Fitting a nanobody to a helical patch on an IS5 family transposase

The chemical problem at this site on a bacterial IS5 family transposase was that its tryptophans lay among arginines and a glutamate. A binder had to cover greasy rings while accommodating charges that are costly to take out of water. The binder here was a 116-residue nanobody. All structures and binding effects below were computed, and none was checked by experiment.

Target sequence: MSRPLVPDALWAVVEPLLPPEPPKPKGGRPRLSDRAALTGILFVLQSGIPWEMLPQEMGCGCGMTCWRRLRDWQEAGVWDRLQHALLDRLGRRNAIDFRRAALDSASVAGKKGGAQTGPNPTDRGKPGSKRHVLTDANGIPLAVRLTAANVHDSMMLEELVDAVPPIRQSWGRPRKRPSKLHADKAYDHRRCRRALTRRSIQPRIARRGVESSAGLGRHRWVVERTLAWFGQFRRLAVRYERRADIHAAFLTLASAIIAWRFVLRWFC

Starting nanobody: QLQLVESGGGLVQAGGSLRLSCTASGSAALAGWFRQGPGKEREFVAVIALSSGSTYYVDSVKGRFTISRDNAKNTLYLQMNSLKSEDTAVYYCAAVSADQLDTQYWGKGTRVTVSS

This is the structural model for those sequences.
Amino acid sequence: MSRPLVPDALWAVVEPLLPPEPPKPKGGRPRLSDRAALTGILFVLQSGIPWEMLPQEMGCGCGMTCWRRLRDWQEAGVWDRLQHALLDRLGRRNAIDFRRAALDSASVAGKKGGAQTGPNPTDRGKPGSKRHVLTDANGIPLAVRLTAANVHDSMMLEELVDAVPPIRQSWGRPRKRPSKLHADKAYDHRRCRRALTRRSIQPRIARRGVESSAGLGRHRWVVERTLAWFGQFRRLAVRYERRADIHAAFLTLASAIIAWRFVLRWFC
Amino acid sequence: QLQLVESGGGLVQAGGSLRLSCTASGSAALAGWFRQGPGKEREFVAVIALSSGSTYYVDSVKGRFTISRDNAKNTLYLQMNSLKSEDTAVYYCAAVSADQLDTQYWGKGTRVTVSS
């Protein structure tokens, strides 16, 4: 039996984060409900269909209406706040394992080009992007970022660590720093180790030319599982959006849906 | 529901080779191998990311074990060379379904015994 795209429990988290509906001083038709727009957005994210193919029988309005809502809510920071709200729910239940975090990236083809695309050195220079993900020990995505494919992974470590929001705990102060950060040899730079130690995070970065257990090691499965979860959103399998902010909106929303699935595991 | 069936385990002398197979009943997004030695916790061995083909190994098997796949047969392989007595374990195939994002499936395991 399939679940609804926007169940009541998810809607209860999303609704308070949305900007207020603009007033209509001269009346006119009610605009598409926010819940219907979110439903259309999630359908496109999951199915990968073009916006113009969004089925009218779903009651989600036309694809352009849903696209404008995705854009507007990205600009308003809604997706970042949704991710943070879901992480707070996990943190209050002690479901986030801050003892060990992992950082990795995956490339995606960017067939139409655009901002934050660049030649992918591992794909014969074809245009692409990278998705950078920082997870806890369970694979919960704590921060995600998009760059051009030719940006070296090591350039993003500090930004990803700082992008983890302060996550509420069952007691005490919110937490944003893991105890240890695992990463492969692509991050083996003095700058990266320094960035971690300045933040009181123990670096567990693999060293080039040395066999050791310091890198991703036994955490490799967990990080690859999270990356595979992103790849199951068909709109993320290839980057179709010339605008980087629209692709980043899908990426952040997908990260939030993954966190939501962990919430379901702990509440249901 | 994804079903995983391992085969290829057995008794082998140290320095020898074995190839494990894991056949899946459907499509997977991620597949890999874990093992559990006597009196130990289950540990990660190798993973292959099915979209990119990237492979990763635990340090203790790197250079000796090779993970690969045959998408047409929905089959995952683990080639184990230069086997050591510490490789003795029950080996488990693991997968994440392409259709159920938060579900992780396990096979029943195949036993590998490495005699010295």
């Amino acid at each position: 039996m399939s679940r609804p795209l926007v169940p009541d429990a998810l809607w209860a988290v999303v609704e308070p984060l949305l900007p207020p509906e603009p007033p209509k001083p001269k009346g006119g038709r009610p605009r598409l409900s926010d819940r219907a727009a979110l439903t259309g957005i999630l359908f496109v994210l999951q199915s990968g269909i073009p916006w113009e193919m969004l089925p009218q029988e779903m009651g989600c309005g036309c694809g352009m209406t849903c696209w404008r809502r995705l854009r507007d809510w990205q600009e308003a920071g809604v997706w970042d706040r949704l991710q943070h709200a879901l992480l707070d729910r996990l943190g209050r239940r002690n479901a986030i394992d801050f003892r060990r975090a992992a950082l990795d990236s995956a490339s995606v083809a960017g067939k139409k080009g655009g901002a934050q695309t660049g030649p992918n050195p591992t794909d014969r220079g074809k245009p692409g992007s990278k998705r950078h993900v920082l997870t806890d020990a369970n694979g919960i995505p704590l921060a995600v970022r998009l760059t051009a494919a030719n940006v070296h992974d090591s350039m993003m470590l500090e930004e990803l660590v700082d992008a983890v929001p302060p996550i509420r705990q069952s007691w005490g102060r919110p937490r944003k720093r893991p105890s240890k950060l695992h990463a492969d040899k692509a991050y083996d730079h003095r700058r990266c180790r320094r960035a971690l130690t300045r933040r009181s995070i123990q670096p567990r970065i693999a060293r080039r030319g040395v066999e050791s257990s310091a890198g991703l090691g036994r955490h490799r499965w967990v990080v690859e599982r999270t990356l595979a979860w992103f790849g199951q959103f068909r709109r993320l399998a290839v980057r179709y959006e010339r605008r980087a902010d629209i692709h980043a909106a899908f990426l952040t929303l997908a990260s939030a849906i993954i966190a939501w699935r962990f919430v379901l595991r702990w509440f249901c | 529901q994804l079903q995983l069936v391992e085969s290829g385990g057995g008794l082998v002398q140290a320095g020898g080779s074995l190839r494990l197979s894991c056949t899946a009943s459907g499509s997977a997004a991620l597949a890999g191998w874990f093992r559990q030695g006597p009196g130990k916790e289950r540990e990660f061995v190798a993973v292959i990311a099915l979209s990119s083909g990237s492979t990763y190994y635990v340090d203790s098997v790197k250079g000796r074990f090779t993970i690969s796949r045959d998408n047409a047969k929905n089959t995952l392989y683990l080639q184990m060379n230069s086997l050591k007595s510490e490789d003795t374990a029950v080996y488990y195939c693991a997968a994440v379904s392409a259709d159920q994002l938060d579900t992780q499936y396990w096979g029943k395991g195949t036993r590998v015994t490495v005699s010295s």

Numbering runs sequentially along each chain and follows no antibody scheme. Every replacement was in the binder, and each mutant was made from and compared with the running best.

With leucine in place of Val47, the complex was predicted to form more readily. Valine had touched only the target's Trp221, whereas leucine also reached its neighbours Arg220 and Glu224. The extra carbon probably let it cover the nonpolar stems of those charged side chains. This mutant became the running best.

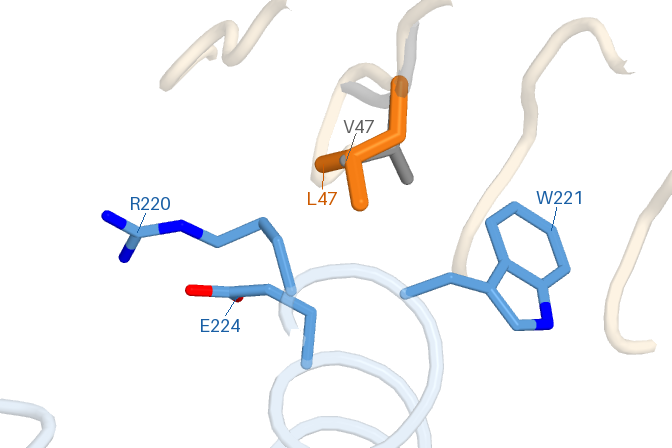
Leucine in place of Val47, with the old side chain gray, the new one orange, and target Arg220, Trp221 and Glu224 blue. In every panel, a dashed line is a polar contact in that particular model; the text counts only contacts that most of the models share.

The binder was next given leucine in place of Ala29, and what followed was a large predicted impairment. Alanine had only grazed the target's Ala228 and Gln232. The mutant could not be placed reliably on the target, so there were no new contacts to explain the loss. Alanine stayed.

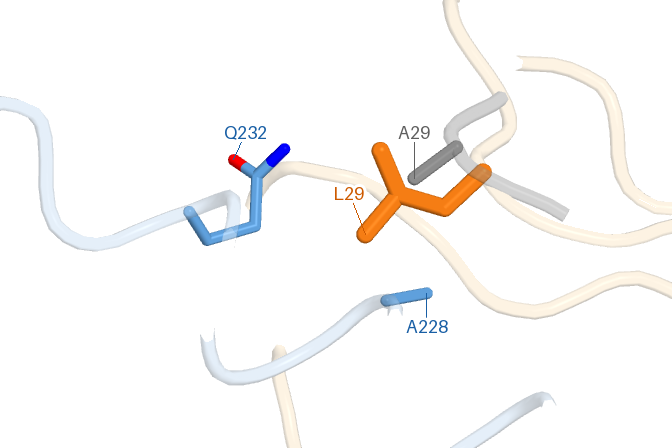
Leucine in place of Ala29, beside target Ala228 and Gln232.

When phenylalanine was tried in place of Leu30, modelled binding dropped sharply. Leucine had rested against the target's Trp221, Glu224 and Arg225, and no dependable arrangement emerged without it. A rigid ring may have been too bulky for that space.

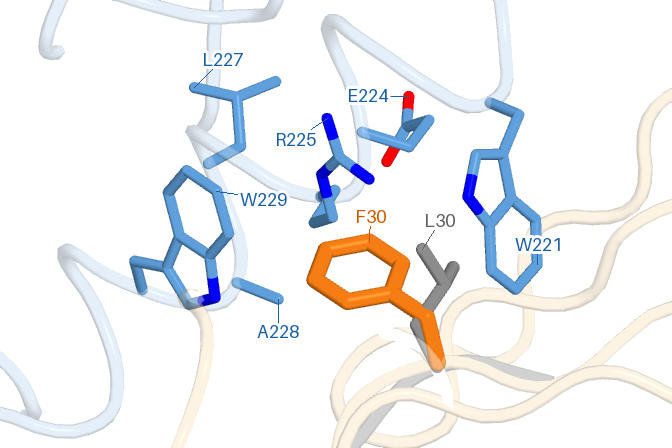
Phenylalanine in place of Leu30, overlaid on the earlier pose with target Trp221, Glu224, Arg225, Leu227, Ala228 and Trp229.

With glutamate in place of Val96, the complex was computed to be much less stable. Valine had leaned on the target's Arg225, so a salt bridge might have seemed plausible, but the mutant found no clear binding position. Stripping water from a carboxylate here may have cost more than any pairing repaid.

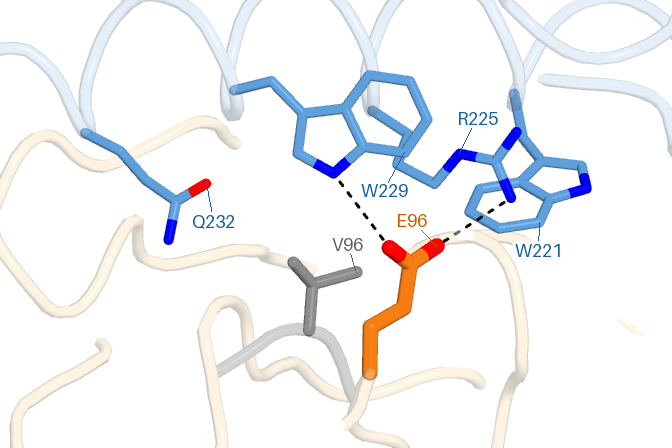
Glutamate in place of Val96, with target Trp221, Arg225, Trp229 and Gln232.

Predicted affinity with histidine in place of Leu101 was severely compromised. Leucine had contacted the target's Trp229, Gln232, Phe233 and Arg261, while the mutant's placement was uncertain. Histidine was perhaps too polar for this partly aromatic surface.

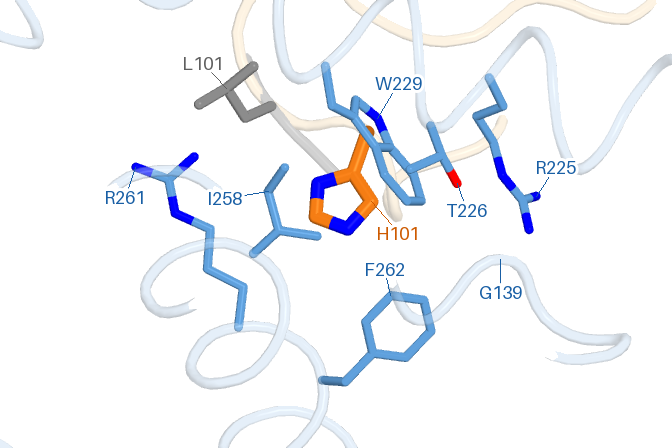
Histidine in place of Leu101, overlaid on the earlier pose with target Gly139, Arg225, Thr226, Trp229, Ile258, Arg261 and Phe262.

Valine in place of Ala31 was expected to disfavor complex formation strongly. Alanine had just brushed the target's Trp221, and the mutant gave no trustworthy complex. Branching so close to the backbone may have disturbed the binder's loop, though that slight contact could not settle the cause.

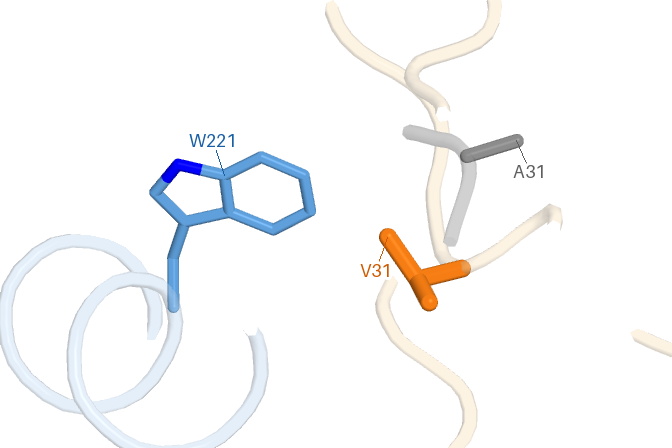
Valine in place of Ala31, near target Trp221.

With tryptophan in place of Leu30, the modelled complex formed far less readily. Leucine's fit against the target's Trp221, Glu224 and Arg225 again gave way to an unresolved interface. Both aromatic replacements had now fared badly, suggesting limited room at this position.

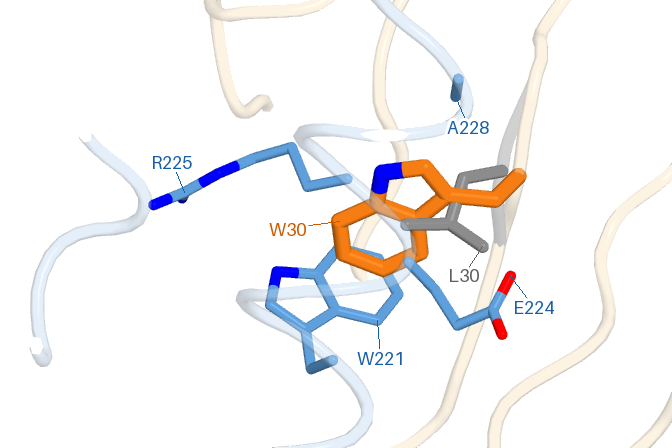
Tryptophan in place of Leu30, overlaid on the earlier pose with target Trp221, Glu224, Arg225 and Ala228.

Another mutant carried glycine in place of Leu47, and the predicted consequence was impaired binding. Glycine had no side chain to lay over the target's Arg220, Trp221 and Glu224, and the binding geometry became uncertain. Lost packing was the simplest explanation, possibly compounded by a looser backbone.

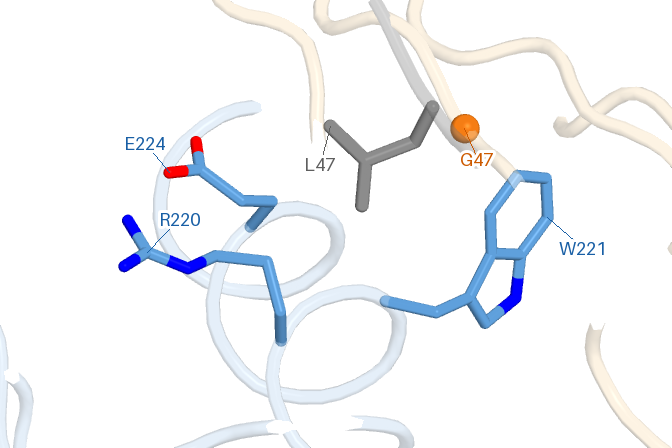
Glycine in place of Leu47, with target Arg220, Trp221 and Glu224.

When valine was tried in place of Ala29, modelled binding held roughly steady. Valine sat more firmly against the target's Ala228 than alanine had. However, binder Leu101 lost contact with target Phe233, and binder Asp102 lost a backbone hydrogen bond with target Arg265. These effects may have cancelled, and the running best still carried only the Leu47 replacement.

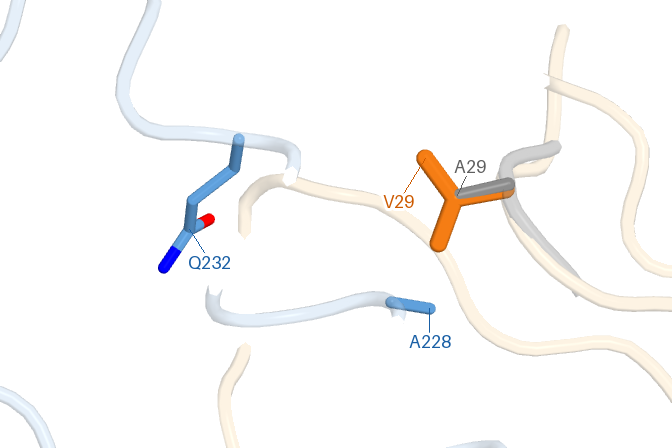
Valine in place of Ala29, beside target Ala228 and Gln232.

Following three replacements together, asparagine in place of Ala49, phenylalanine in place of Leu101 and glutamate in place of Gln104, the complex was predicted to be more stable. Asn49 formed a hydrogen bond with the target's Glu224, which alanine had scarcely reached. Phe101 kept leucine's contacts with target Trp229 and Arg261 but gave up those with Gln232 and Phe233. Glu104 preserved the hydrogen bond to target Trp221 and turned the one to target Arg225 into a salt bridge. Better polar pairing may have helped, but no replacement was tested alone, so none could take the credit. All three entered the running best.

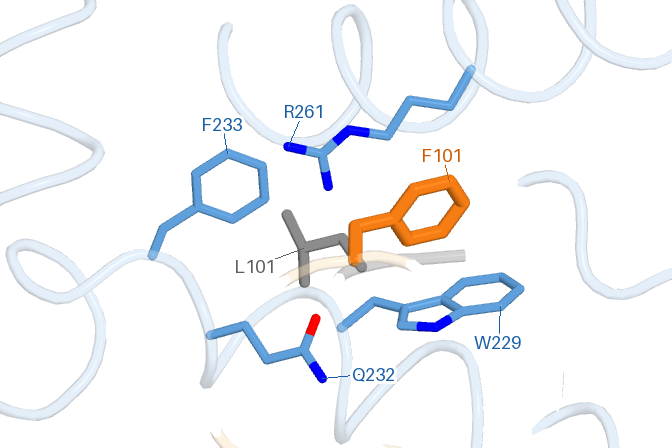
Phenylalanine in place of Leu101, with target Trp229, Gln232, Phe233 and Arg261.

Computed affinity with glutamine in place of Leu47 was compromised. Glutamine still met the target's Trp221 and Glu224 but no longer its Arg220, and a new contact between binder Val96 and target Trp221 did not make up the difference. An amide probably made a poorer cover for this surface than a hydrocarbon.

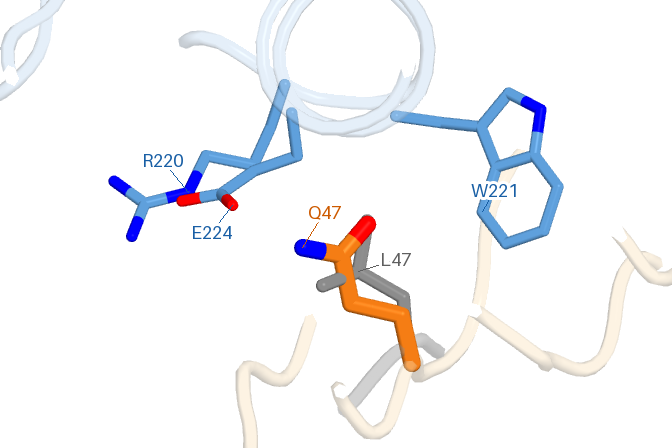
Glutamine in place of Leu47, with target Arg220, Trp221 and Glu224.

Valine in place of Leu47, glutamate in place of Gln100 and proline in place of Phe101 were together expected to disfavor complex formation. Valine lost the target's Arg220 and Glu224, while position 100 traded a glancing contact with target Gln232 for one with Trp229. Proline retained target Trp229 and Arg261, adding contact with Phe262 and a backbone hydrogen bond with Trp229. Elsewhere, binder Asp59 reached target Glu211 and binder Glu104 paired with target Arg218, but binder Ser97 lost its backbone hydrogen bond with target Gln232. Undoing the earlier gain at position 47 was a plausible cause, though the effects could not be separated. None was kept.

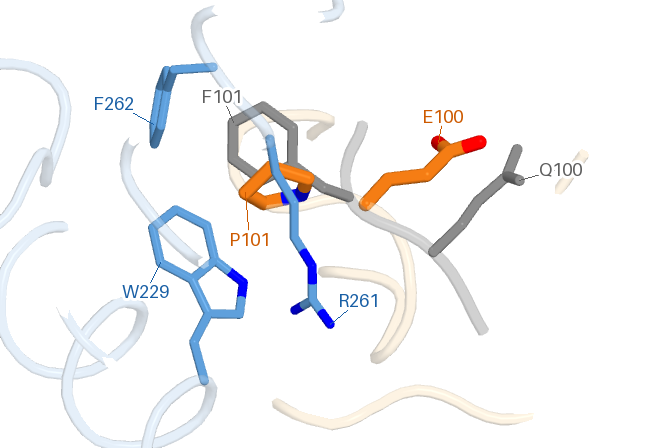
Proline in place of Phe101 and glutamate in place of Gln100, with the old binder overlaid on the new pose beside target Trp229, Arg261 and Phe262.

With leucine in place of Ala29, now on the updated running best, the complex was predicted to form far more readily. Where alanine had only skimmed the target's Ala228, leucine settled against both Ala228 and Gln232. Binder Val96 gained contact with target Trp221 as binder Phe44 lost it, and binder Phe101 reached target Ile258. The backbone hydrogen bond with target Gln232 passed from binder Ser97 to Ala98. This mutant became the running best.

The same replacement had been strongly unfavorable in the earlier prediction, and the two backgrounds differed only at positions 49, 101 and 104. One or more of those changes may have let the binder sit in a way that accommodated leucine.

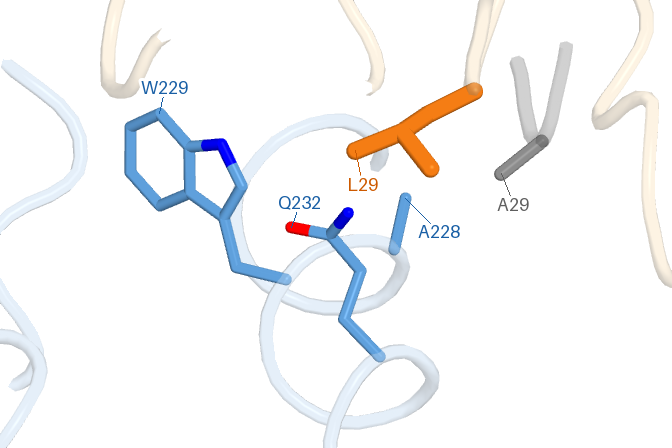
Leucine in place of Ala29, with target Ala228, Trp229 and Gln232.

The binder was then given valine in place of Ala95, phenylalanine in place of Val96 and isoleucine in place of Phe101, and a large predicted impairment followed. Ala95 had lightly touched the target's Trp221, and Val96 had lain against its Trp221 and Arg225. Phe101 had nestled among target Trp229, Ile258, Arg261 and Phe262, with a backbone hydrogen bond to Arg265. No convincing complex emerged for the mutant. Crowding near target Trp221 or loss of the ring at binder position 101 could have been responsible.

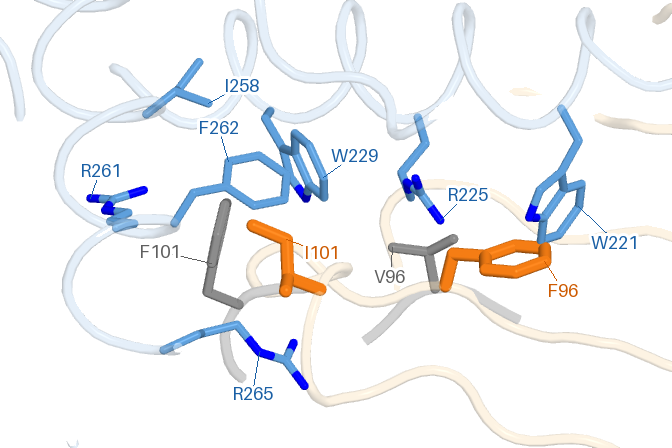
Isoleucine in place of Phe101 and phenylalanine in place of Val96, overlaid on the earlier pose with target Trp221, Arg225, Trp229, Ile258, Arg261, Phe262 and Arg265.

The best design overall therefore carried Leu29, Leu47, Asn49, Phe101 and Glu104. Its interface was modelled with confidence, and its predicted binding was far better than that of the starting nanobody.

Final sequence: QLQLVESGGGLVQAGGSLRLSCTASGSALLAGWFRQGPGKEREFVALINLSSGSTYYVDSVKGRFTISRDNAKNTLYLQMNSLKSEDTAVYYCAAVSADQFDTEYWGKGTRVTVSS

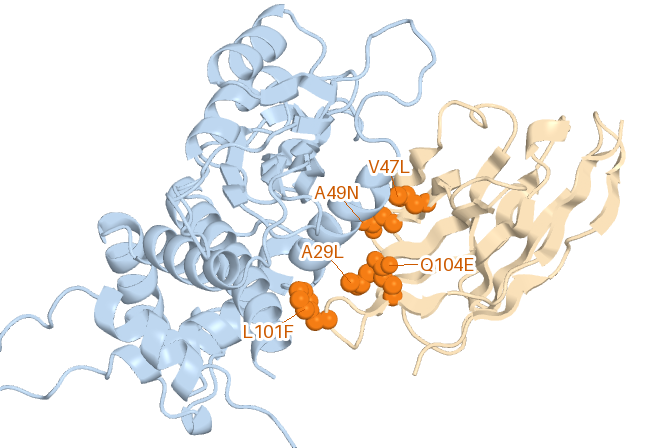
The final complex, with the target pale blue, the binder pale orange and side chains that differ from the start as orange spheres.

The predictions favored a nonpolar cover over the target's Trp221 and the charged side chains around it, built from the binder's Leu30, Leu47 and Val96 with support from its Phe34, Phe44, Tyr56 and Ala94. In the best model, binder Phe101 filled the patch around target Trp229, while the binder's acidic Asp102 and Glu104 paired with target Arg225, and Asp102 also with target Arg265. Leucine at binder position 29 was favored only alongside Asn49, Phe101 and Glu104, although the Asn49 hydrogen bond was not among the final contacts. On the binder, the predictions argued against aromatic rings at 30, valine at 31, smaller or polar residues at 47, glutamate at 96 and histidine at 101.